Target, a HEAT repeat protein from Gimesia panareensis (the sequence may be one domain of it): MVGVRKTERERMESDEKQVRQAIEYLLGIDKTEHWPATDPPIPMSPEDYGVVSAMSLGKMNVPTAESMAALIYGAIHFDDPYVKIACSEAISDINLKLAKSIFYLQTMDTDSDVRERAFELLWNSDTADLGLARSVRDRLLHDPDEFVRSTASRYIDP
Starting binder, a 66-residue minibinder and the first reference: MSDEFDDEFLRNLFEGMDEEEFEEFLEELKEKRRQLGRGPNTEERIDPAEARFRSVFQRVLEERER

This is the structural model for those sequences.
């Protein structure tokens, strides 16, 4: 099996390429035109592409400043709520303390699905001290979106 | 740049996974879709992304066994 075993240098180079590719997918650019053809052709949605890229970055052994920057940028600036939440969840796999700050920012997102899901993530990640999560809940009880209000109302102090 | 590039990305992603880990990955992806309003209301169809991921993972498994 020597032919499939990578040297330490080759493994490091492959990991760096994987990270660069995932970052390109998150930060670019119409990636759907670059998905490989399959037989038979299987179209993939742009958001699946971004979500898989975010998950890949979150599972890296050694996060880099660039990979973290891409995840943070994606969590805040991408259009698709799937990708945004996948980015913040990936951050939580790496650094939960940072992820809580990102979830908090996402509870102010223009997309109501992002606000709703980020609040749930914040509440469930802040189990020892619900101070920040309570503050967010109290704000979201007055959210313009009916479903965000309903979700916030279900989270009651123990 | 090339179509092989994207297949290599997925193969590298799946390359250390056993079958249980791969199924957990797929379930995590499906759960994210459901939680954001993309649930299985159209479960009568095979999800194209899942089919592709399974095809790539099967090739990874075959390469391990020769």
């Amino acid at each position: 099996m020597v032919g499939v075993r990578k040297t330490e240098r080759e493994r490091m180079e492959s990991d760096e390429k994987q990270v660069r590719q995932a970052i390109e997918y998150l930060l670019g650019i119409d990636k759907t035109e670059h998905w490989p053809a399959t037989d038979p052709p299987i179209p993939m949605s742009p958001e699946d592409y971004g979500v898989v890229s975010a998950m890949s970055l979150g599972k890296m052994n050694v996060p880099t400043a660039e990979s973290m920057a891409a995840l943070i940028y994606g969590a805040i600036h991408f259009d698709d709520p799937y990708v945004k939440i996948a980015c913040s969840e990936a951050i939580s796999d790496i650094n939960l303390k940072l992820a809580k700050s990102i979830f908090y920012l996402q509870t102010m997102d223009t997309d109501s699905d992002v606000r709703e899901r980020a609040f749930e993530l914040l509440w469930n990640s802040d189990t020892a001290d619900l101070g920040l999560a309570r503050s967010v809940r109290d704000r979201l009880l007055h959210d313009p979106d009916e479903f965000v209000r309903s979700t916030a109302s279900r989270y009651i102090d123990p | 740049m090339s179509d092989e590039f994207d297949d290599e990305f997925l193969r590298n992603l799946f390359e250390g996974m056993d079958e249980e880990e791969f199924e957990e990955f797929l379930e995590e992806l499906k759960e994210k879709r459901r939680q954001l309003g993309r649930g299985p209301n159209t479960e009568e169809r095979i999800d194209p992304a899942e089919a592709r991921f399974r095809s790539v993972f099967q090739r990874v498994l075959e390469e391990r066994e020769r």

The structures and binding effects described here were all computed, not measured, and only experiments could confirm them.

## D3N/F5K

According to the structural model, D3N/F5K left binding to the target essentially unaffected. Both positions lie in the loop before the binder's first helix. D3N removed a negative charge, and F5K replaced an aromatic ring with a positively charged chain. The model could not place either the reference or this mutant reliably on the target, so no contacts explain the result. The reference stayed as it was.

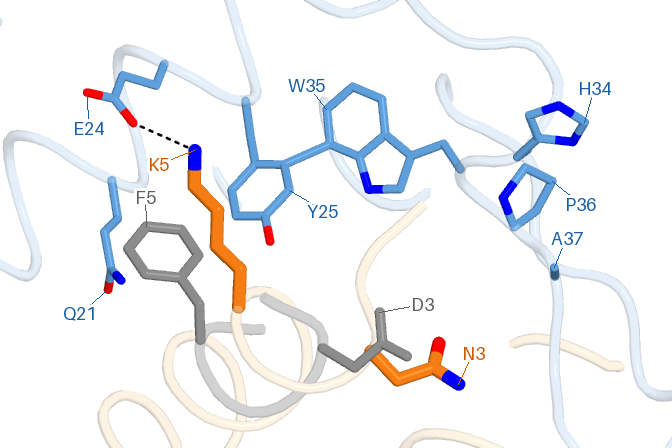
Close-up of F5K and D3N, with the old side chains in gray, the new ones in orange and target residues including Q21, Y25, W35 and P36 in blue. Dashes in these pictures mark polar contacts in a single prediction; only those that persist from model to model count as bonds in the text.

## E28Y

In silico, E28Y was expected to lower affinity for the target. Position 28 is in the binder's second helix, where the mutation exchanged a negative charge for a bulky aromatic ring. Neither version had a trustworthy pose, so the cause stayed open. The mutation was not kept.

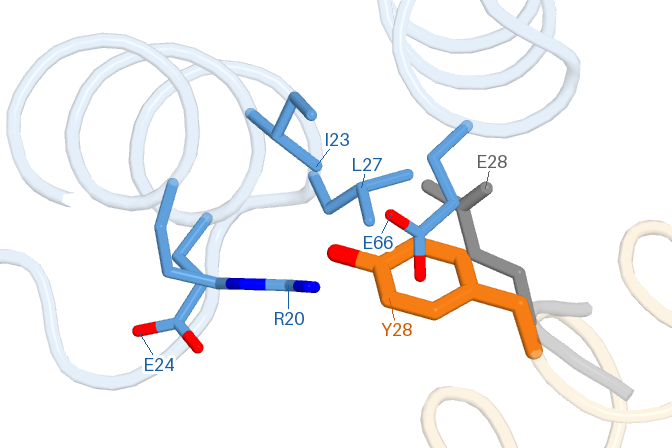
Close-up of E28Y, with the old binder laid onto the new pose and target residues R20, I23, E24, L27 and E66 drawn.

## E8Q/E15P/R64I

For the E8Q/E15P/R64I variant, predicted affinity for the target fell relative to the reference. E8Q and E15P altered the first helix, and R64I the third. Without a dependable pose, contacts could not explain the drop. One plausible factor is E15P, because proline tends to disrupt helices, but the three mutations were never separated. The reference was unchanged.

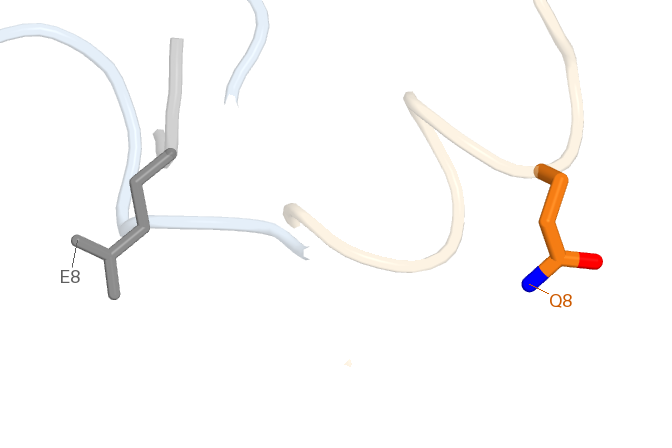
Close-up of E8Q, with the old binder laid onto the new pose and no target residue close enough to be drawn.

## E28Y/P48V

The E28Y/P48V variant, modelled in complex with the target, was seemingly a weaker binder than the reference. It brought back the tyrosine at position 28 and added valine in place of proline at position 48, in the third helix. E28Y had been predicted to weaken binding by itself, so P48V at least gave no sign of rescuing it. Again, the poses were too uncertain to show why. Neither mutation was carried forward.

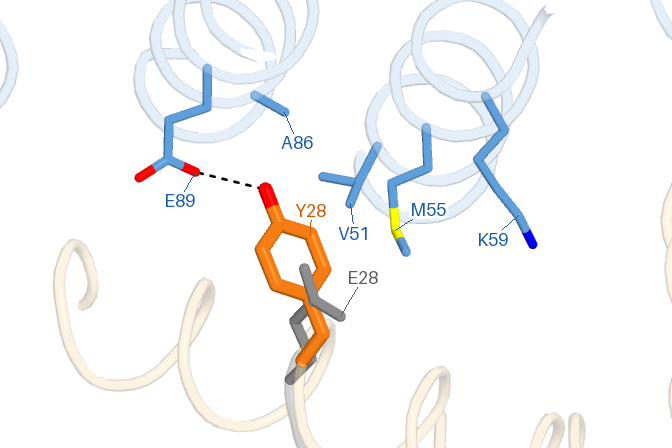
Close-up of E28Y in the double mutant, with target residues V51, M55, K59, A86 and E89 drawn.

## S2P

According to the structural model, S2P left binding to the target about the same. This change near the start of the binder's opening loop swapped a small polar residue for a rigid proline. P2 made no lasting contact with the target, which fits the lack of effect. The reference kept S2.

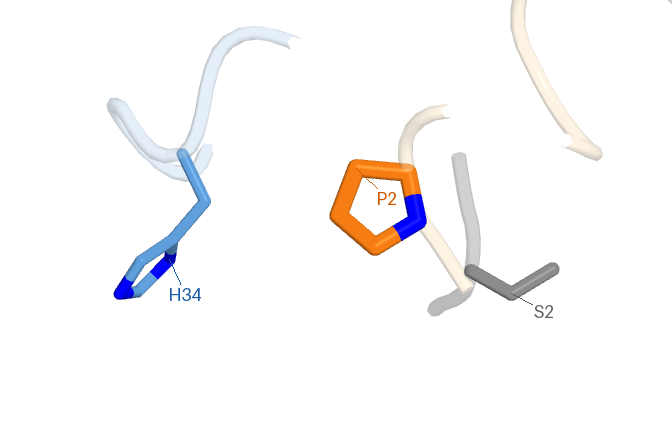
Close-up of S2P, with the old binder laid onto the new pose and target residue H34 drawn.

## R52Y

In silico, R52Y was expected to raise affinity for the target by a large margin. The arginine in the binder's third helix had no reliable placement. The new tyrosine was modelled against I42, P43 and M44, in a target loop. An aromatic ring probably suits this mostly nonpolar patch better than a charged side chain does. R52Y was carried forward, making it part of the new reference.

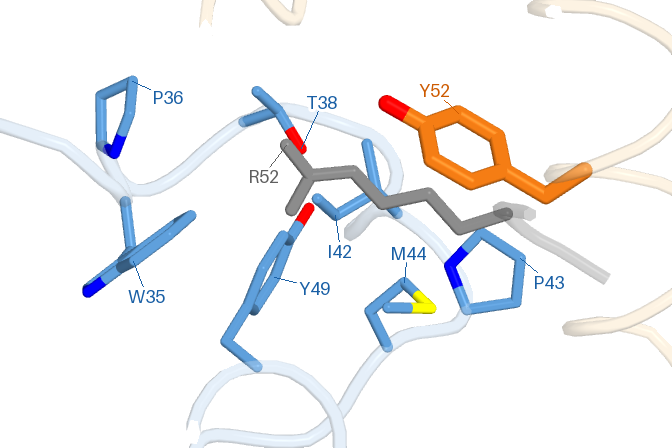
Close-up of R52Y, with target residues including P36, I42, P43, M44 and Y49 drawn.

## F5Y/N12K

For the F5Y/N12K variant, predicted affinity for the target fell far below that of the reference. In the reference, F5 lay against P36, T38 and I42 of the target, while N12, in the first helix, touched Q18. The mutant lost its dependable pose, so neither new side chain could be assigned a contact. Either mutation, or both, could be responsible. The reference kept F5 and N12.

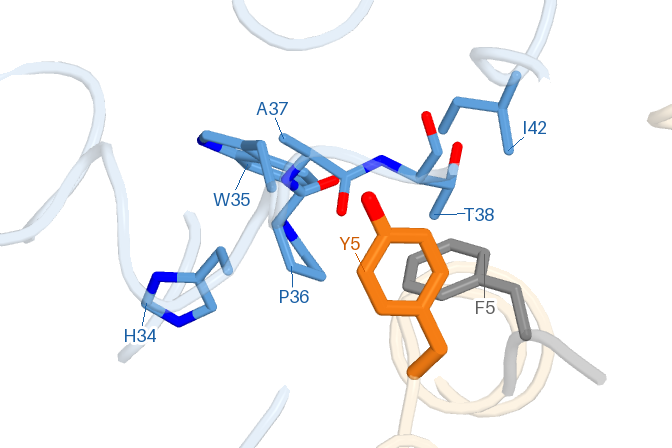
Close-up of F5Y, with the variant laid onto the earlier design's pose and target residues including P36, T38 and I42 drawn.

## S2P/P48E/F53Q

The S2P/P48E/F53Q variant, modelled in complex with the target, was seemingly a stronger binder than the reference. P2 brushed D39 and P40. At position 48, glutamate kept only a light touch on P43, where proline had packed more fully. Q53 held on to M44 but gave up V52, which L29 of the binder now reached. Contacts from L13 to Q18 and from L36 to R117 disappeared.

That balance does not clearly explain the gain, and no single mutation can be credited. All three joined R52Y in the new reference.

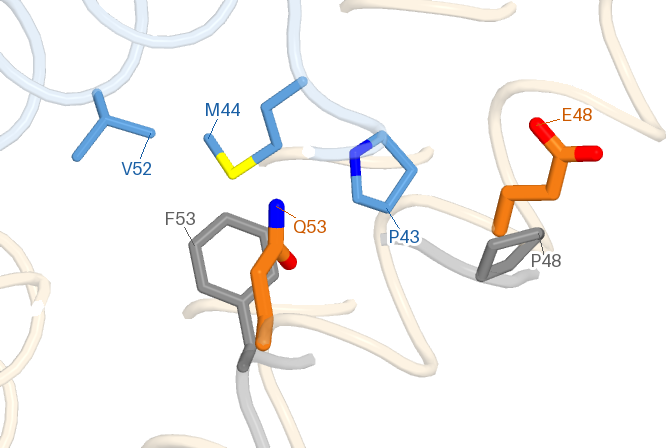
Close-up of F53Q and P48E, with target residues P43, M44 and V52 drawn.

## D7L/L29T

According to the structural model, D7L/L29T decreased binding to the target severely. In the reference, D7 of the opening loop hydrogen-bonded to Y49, and L29 of the second helix covered V51, V52 and M55. L7 held no steady contact, and T29 kept only M55. F5 also shifted, losing T38 and I42 while gaining Q21.

The likely reason is the combined loss of a polar link and nonpolar packing, though the shares cannot be separated. Both mutations were dropped.

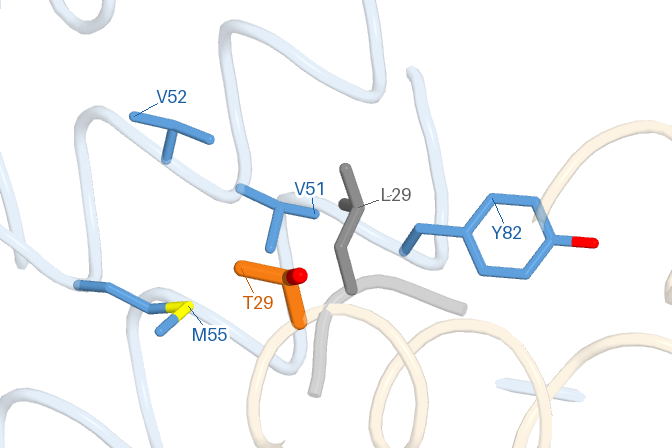
Close-up of L29T, with target residues V51, V52, M55 and Y82 drawn.

## F9N/L13Y

In silico, F9N/L13Y was expected to lower affinity for the target drastically. Both positions are in the first helix. F9 had packed against Q21, A22, Y25, Y49, V52 and S53, whereas L13 made only slight contact with Q18, V52 and S56. The mutant had no reliable pose. Losing the broad aromatic contact of F9 is a plausible cause, but L13Y may have contributed. The reference stayed in place.

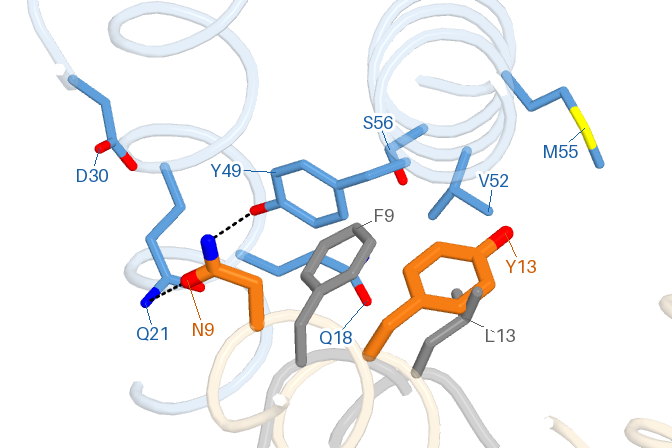
Close-up of F9N and L13Y, with target residues including Q18, Q21, Y49, V52 and M55 drawn.

## F25L/L29M

For the F25L/L29M variant, predicted affinity for the target fell sharply relative to the reference. F25 had packed on V52 and M55, and L29 on V51, V52 and M55. Both replacements were still nonpolar, yet the model no longer found a dependable pose. Hydrophobicity alone therefore seems insufficient here, but the contacts do not show which substitution mattered. F25 and L29 were retained.

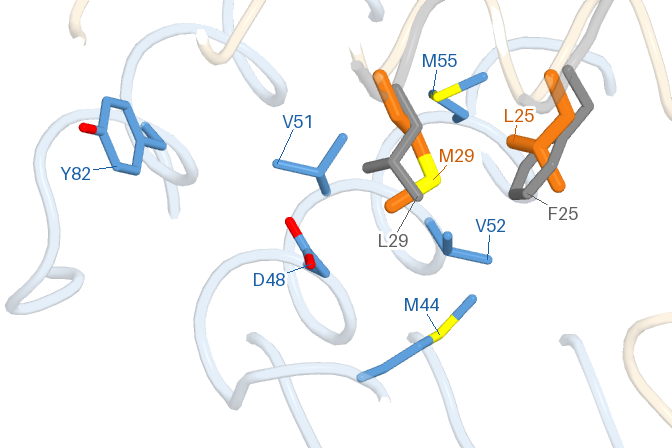
Close-up of L29M and F25L, with target residues including M44, V51, V52 and M55 drawn.

## P2K/N12E

The P2K/N12E variant, modelled in complex with the target, was seemingly no different as a binder from the reference. K2 lost the faint contacts that P2 had made with D39 and P40. N12 had hydrogen-bonded to Q21; E12 instead formed a salt bridge with K17, and its backbone hydrogen-bonded to Q18. One set of polar contacts may simply have replaced another. The reference was not updated.

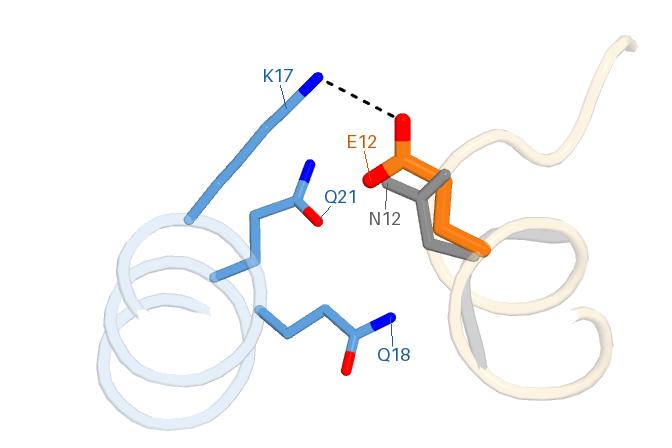
Close-up of N12E, with target residues K17, Q18 and Q21 drawn.

## L29F/Q35A

According to the structural model, L29F/Q35A increased binding to the target. Both positions are in the second helix. F29 kept L29's contacts with V51, V52 and M55 and added D48. A35 packed on R117, to which Q35 had hydrogen-bonded. Elsewhere, K32 gained V51 and A86, and L36 gained P81.

The larger aromatic side chain at position 29 may have helped by covering more of the target, but Q35A was not tested apart from it. Both mutations entered the new reference.

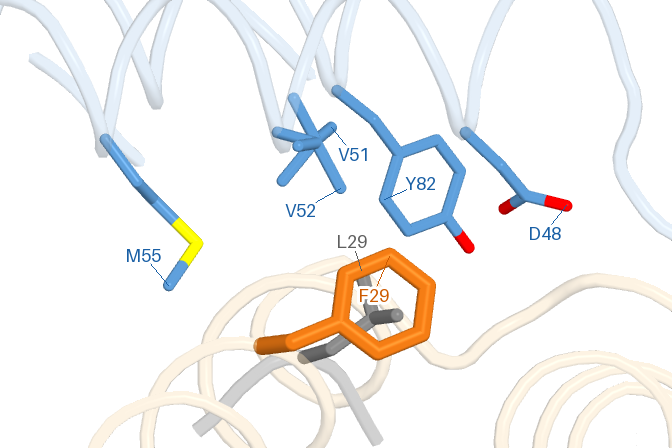
Close-up of L29F, with target residues D48, V51, V52, M55 and Y82 drawn.

## K32H/A49K

In silico, K32H/A49K was not expected to alter affinity for the target noticeably. H32 still packed on V51, M55 and A86, but contact with E89 replaced K32's salt bridge to it. In the third helix, A49 had only grazed P43, M44 and D48. K49 packed on M44 and D48, formed a salt bridge with D48, and used its side chain to hydrogen-bond to the backbone of P43. The new charged contact may have offset the lost one. The reference kept K32 and A49.

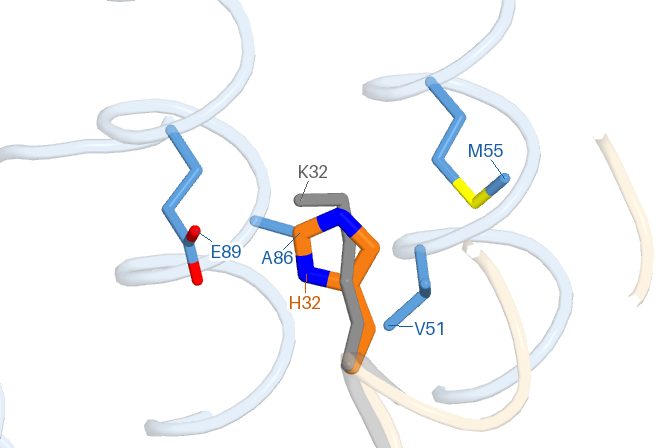
Close-up of K32H, with target residues V51, M55, A86 and E89 drawn.

## K32Y/R33Q

For the K32Y/R33Q variant, predicted affinity for the target fell heavily relative to the reference. K32 had paired with E89, and R33 with D48 while also packing on Y82. The mutant lost its reliable pose. Removing two positive charges that faced acidic target residues is a likely reason, though the mutations were not separated. Neither was adopted.

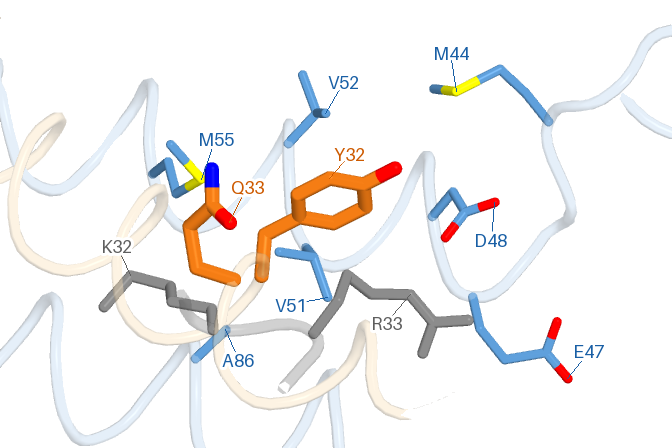
Close-up of K32Y and R33Q, with the variant laid onto the earlier design's pose and target residues including D48, V51, M55 and A86 drawn.

## A35L/E63R

The A35L/E63R variant, modelled in complex with the target, was seemingly a far weaker binder than the reference. A35 had packed on R117, while E63, in the third helix, had no steady target contact. The mutant could not be placed with confidence, and the earlier contacts do not explain so large a loss. The reference kept A35 and E63.

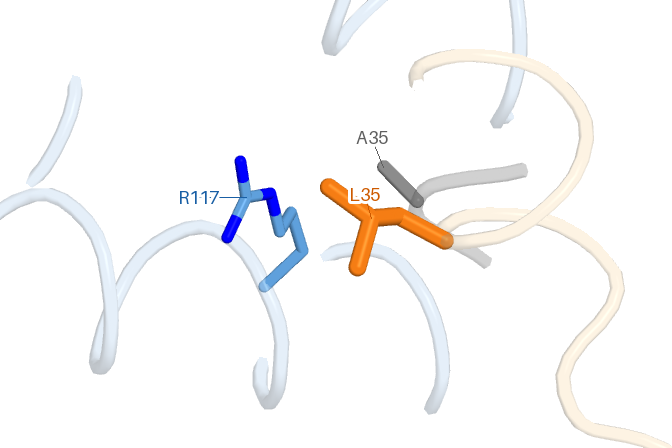
Close-up of A35L, with target residue R117 drawn.

## M1W/D7V/R33H

According to the structural model, M1W/D7V/R33H decreased binding to the target greatly. W1 moved from M1's light contacts with P40 and P43 to packing on the target's K31. V7 lost D7's hydrogen bond to Y49. H33 kept a hydrogen bond to D48 and packing on Y82, but not R33's salt bridge. F5 also lost I42.

Weaker polar contacts at positions 7 and 33 may explain part of the drop, but the mutations were tested only together. None was kept.

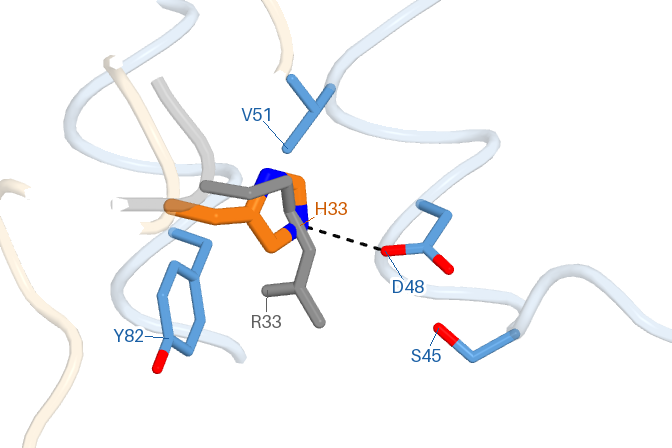
Close-up of R33H, with target residues S45, D48, V51 and Y82 drawn.

## R33K/L36F

In silico, R33K/L36F was expected to raise affinity for the target. K33 preserved the salt bridge with D48 and the packing on Y82, and also packed on D48. F36 kept P81, Y82 and R117, gained I85 and lost D113. Meanwhile, F29 lost V51 and K32 lost A86.

The aromatic ring at position 36 may suit this largely nonpolar patch, but the gain belongs to the pair. Both mutations were carried forward.

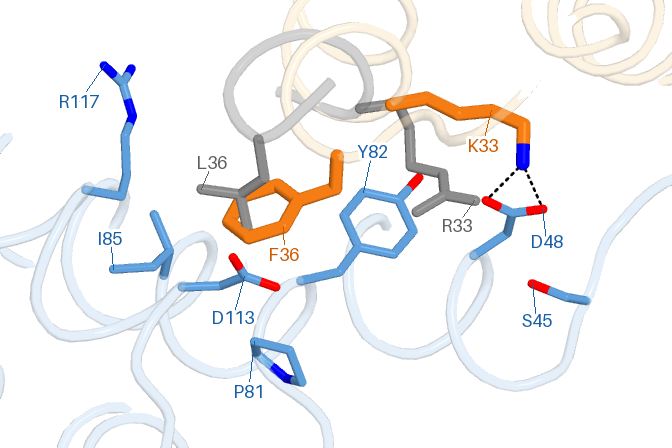
Close-up of L36F and R33K, with target residues including D48, P81, Y82, I85 and R117 drawn.

This last mutant was the overall best, predicted to bind far better than the starting design. It carries S2P, L29F, R33K, Q35A, L36F, P48E, R52Y and F53Q.

Final design: MPDEFDDEFLRNLFEGMDEEEFEEFLEEFKEKKRAFGRGPNTEERIDEAEAYQRSVFQRVLEERER

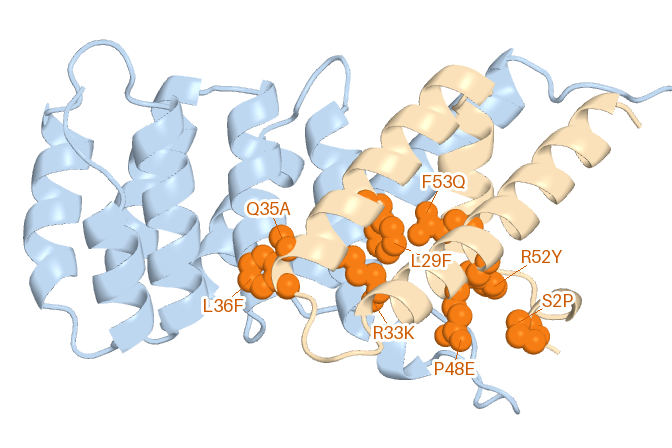
The whole final complex, with the target in pale blue, the binder in pale orange and the side chains that differ from the start shown as orange spheres.

## What this target wants from a binder

The predictions favor a nonpolar, largely aromatic core. Y52 has the clearest support, since R52Y was tested alone: its ring faces I42, P43 and M44. F29 and F36 arrived in favorable pairs, covering M44, D48, V52 and M55, and P81, Y82, I85 and R117, respectively. F5, F9 and F25 complete this surface. Replacing any of them in the placed designs coincided with a large predicted loss, always alongside another mutation.

Around that core, the predictions favor charges matched to the target. Position 33 wants a positive side chain facing D48; lysine and arginine both served. K32 pairs with E89, although histidine was tolerated alongside A49K. D7 should stay able to hydrogen-bond to Y49, since both nonpolar replacements appeared in much weaker mutants. E28 pairs with K59 despite the nearby acidic D93, and tyrosine there was predicted to weaken binding. E8 and R38 also form salt bridges, with K17 and D113, but E8 was tested only in a mixed mutant and R38 not at all.

The predictions advise against threonine or methionine at position 29, and against leucine at position 35, though each verdict comes from a combination. Position 2 seems permissive, and position 12 accepted glutamate, but not lysine when paired with F5Y.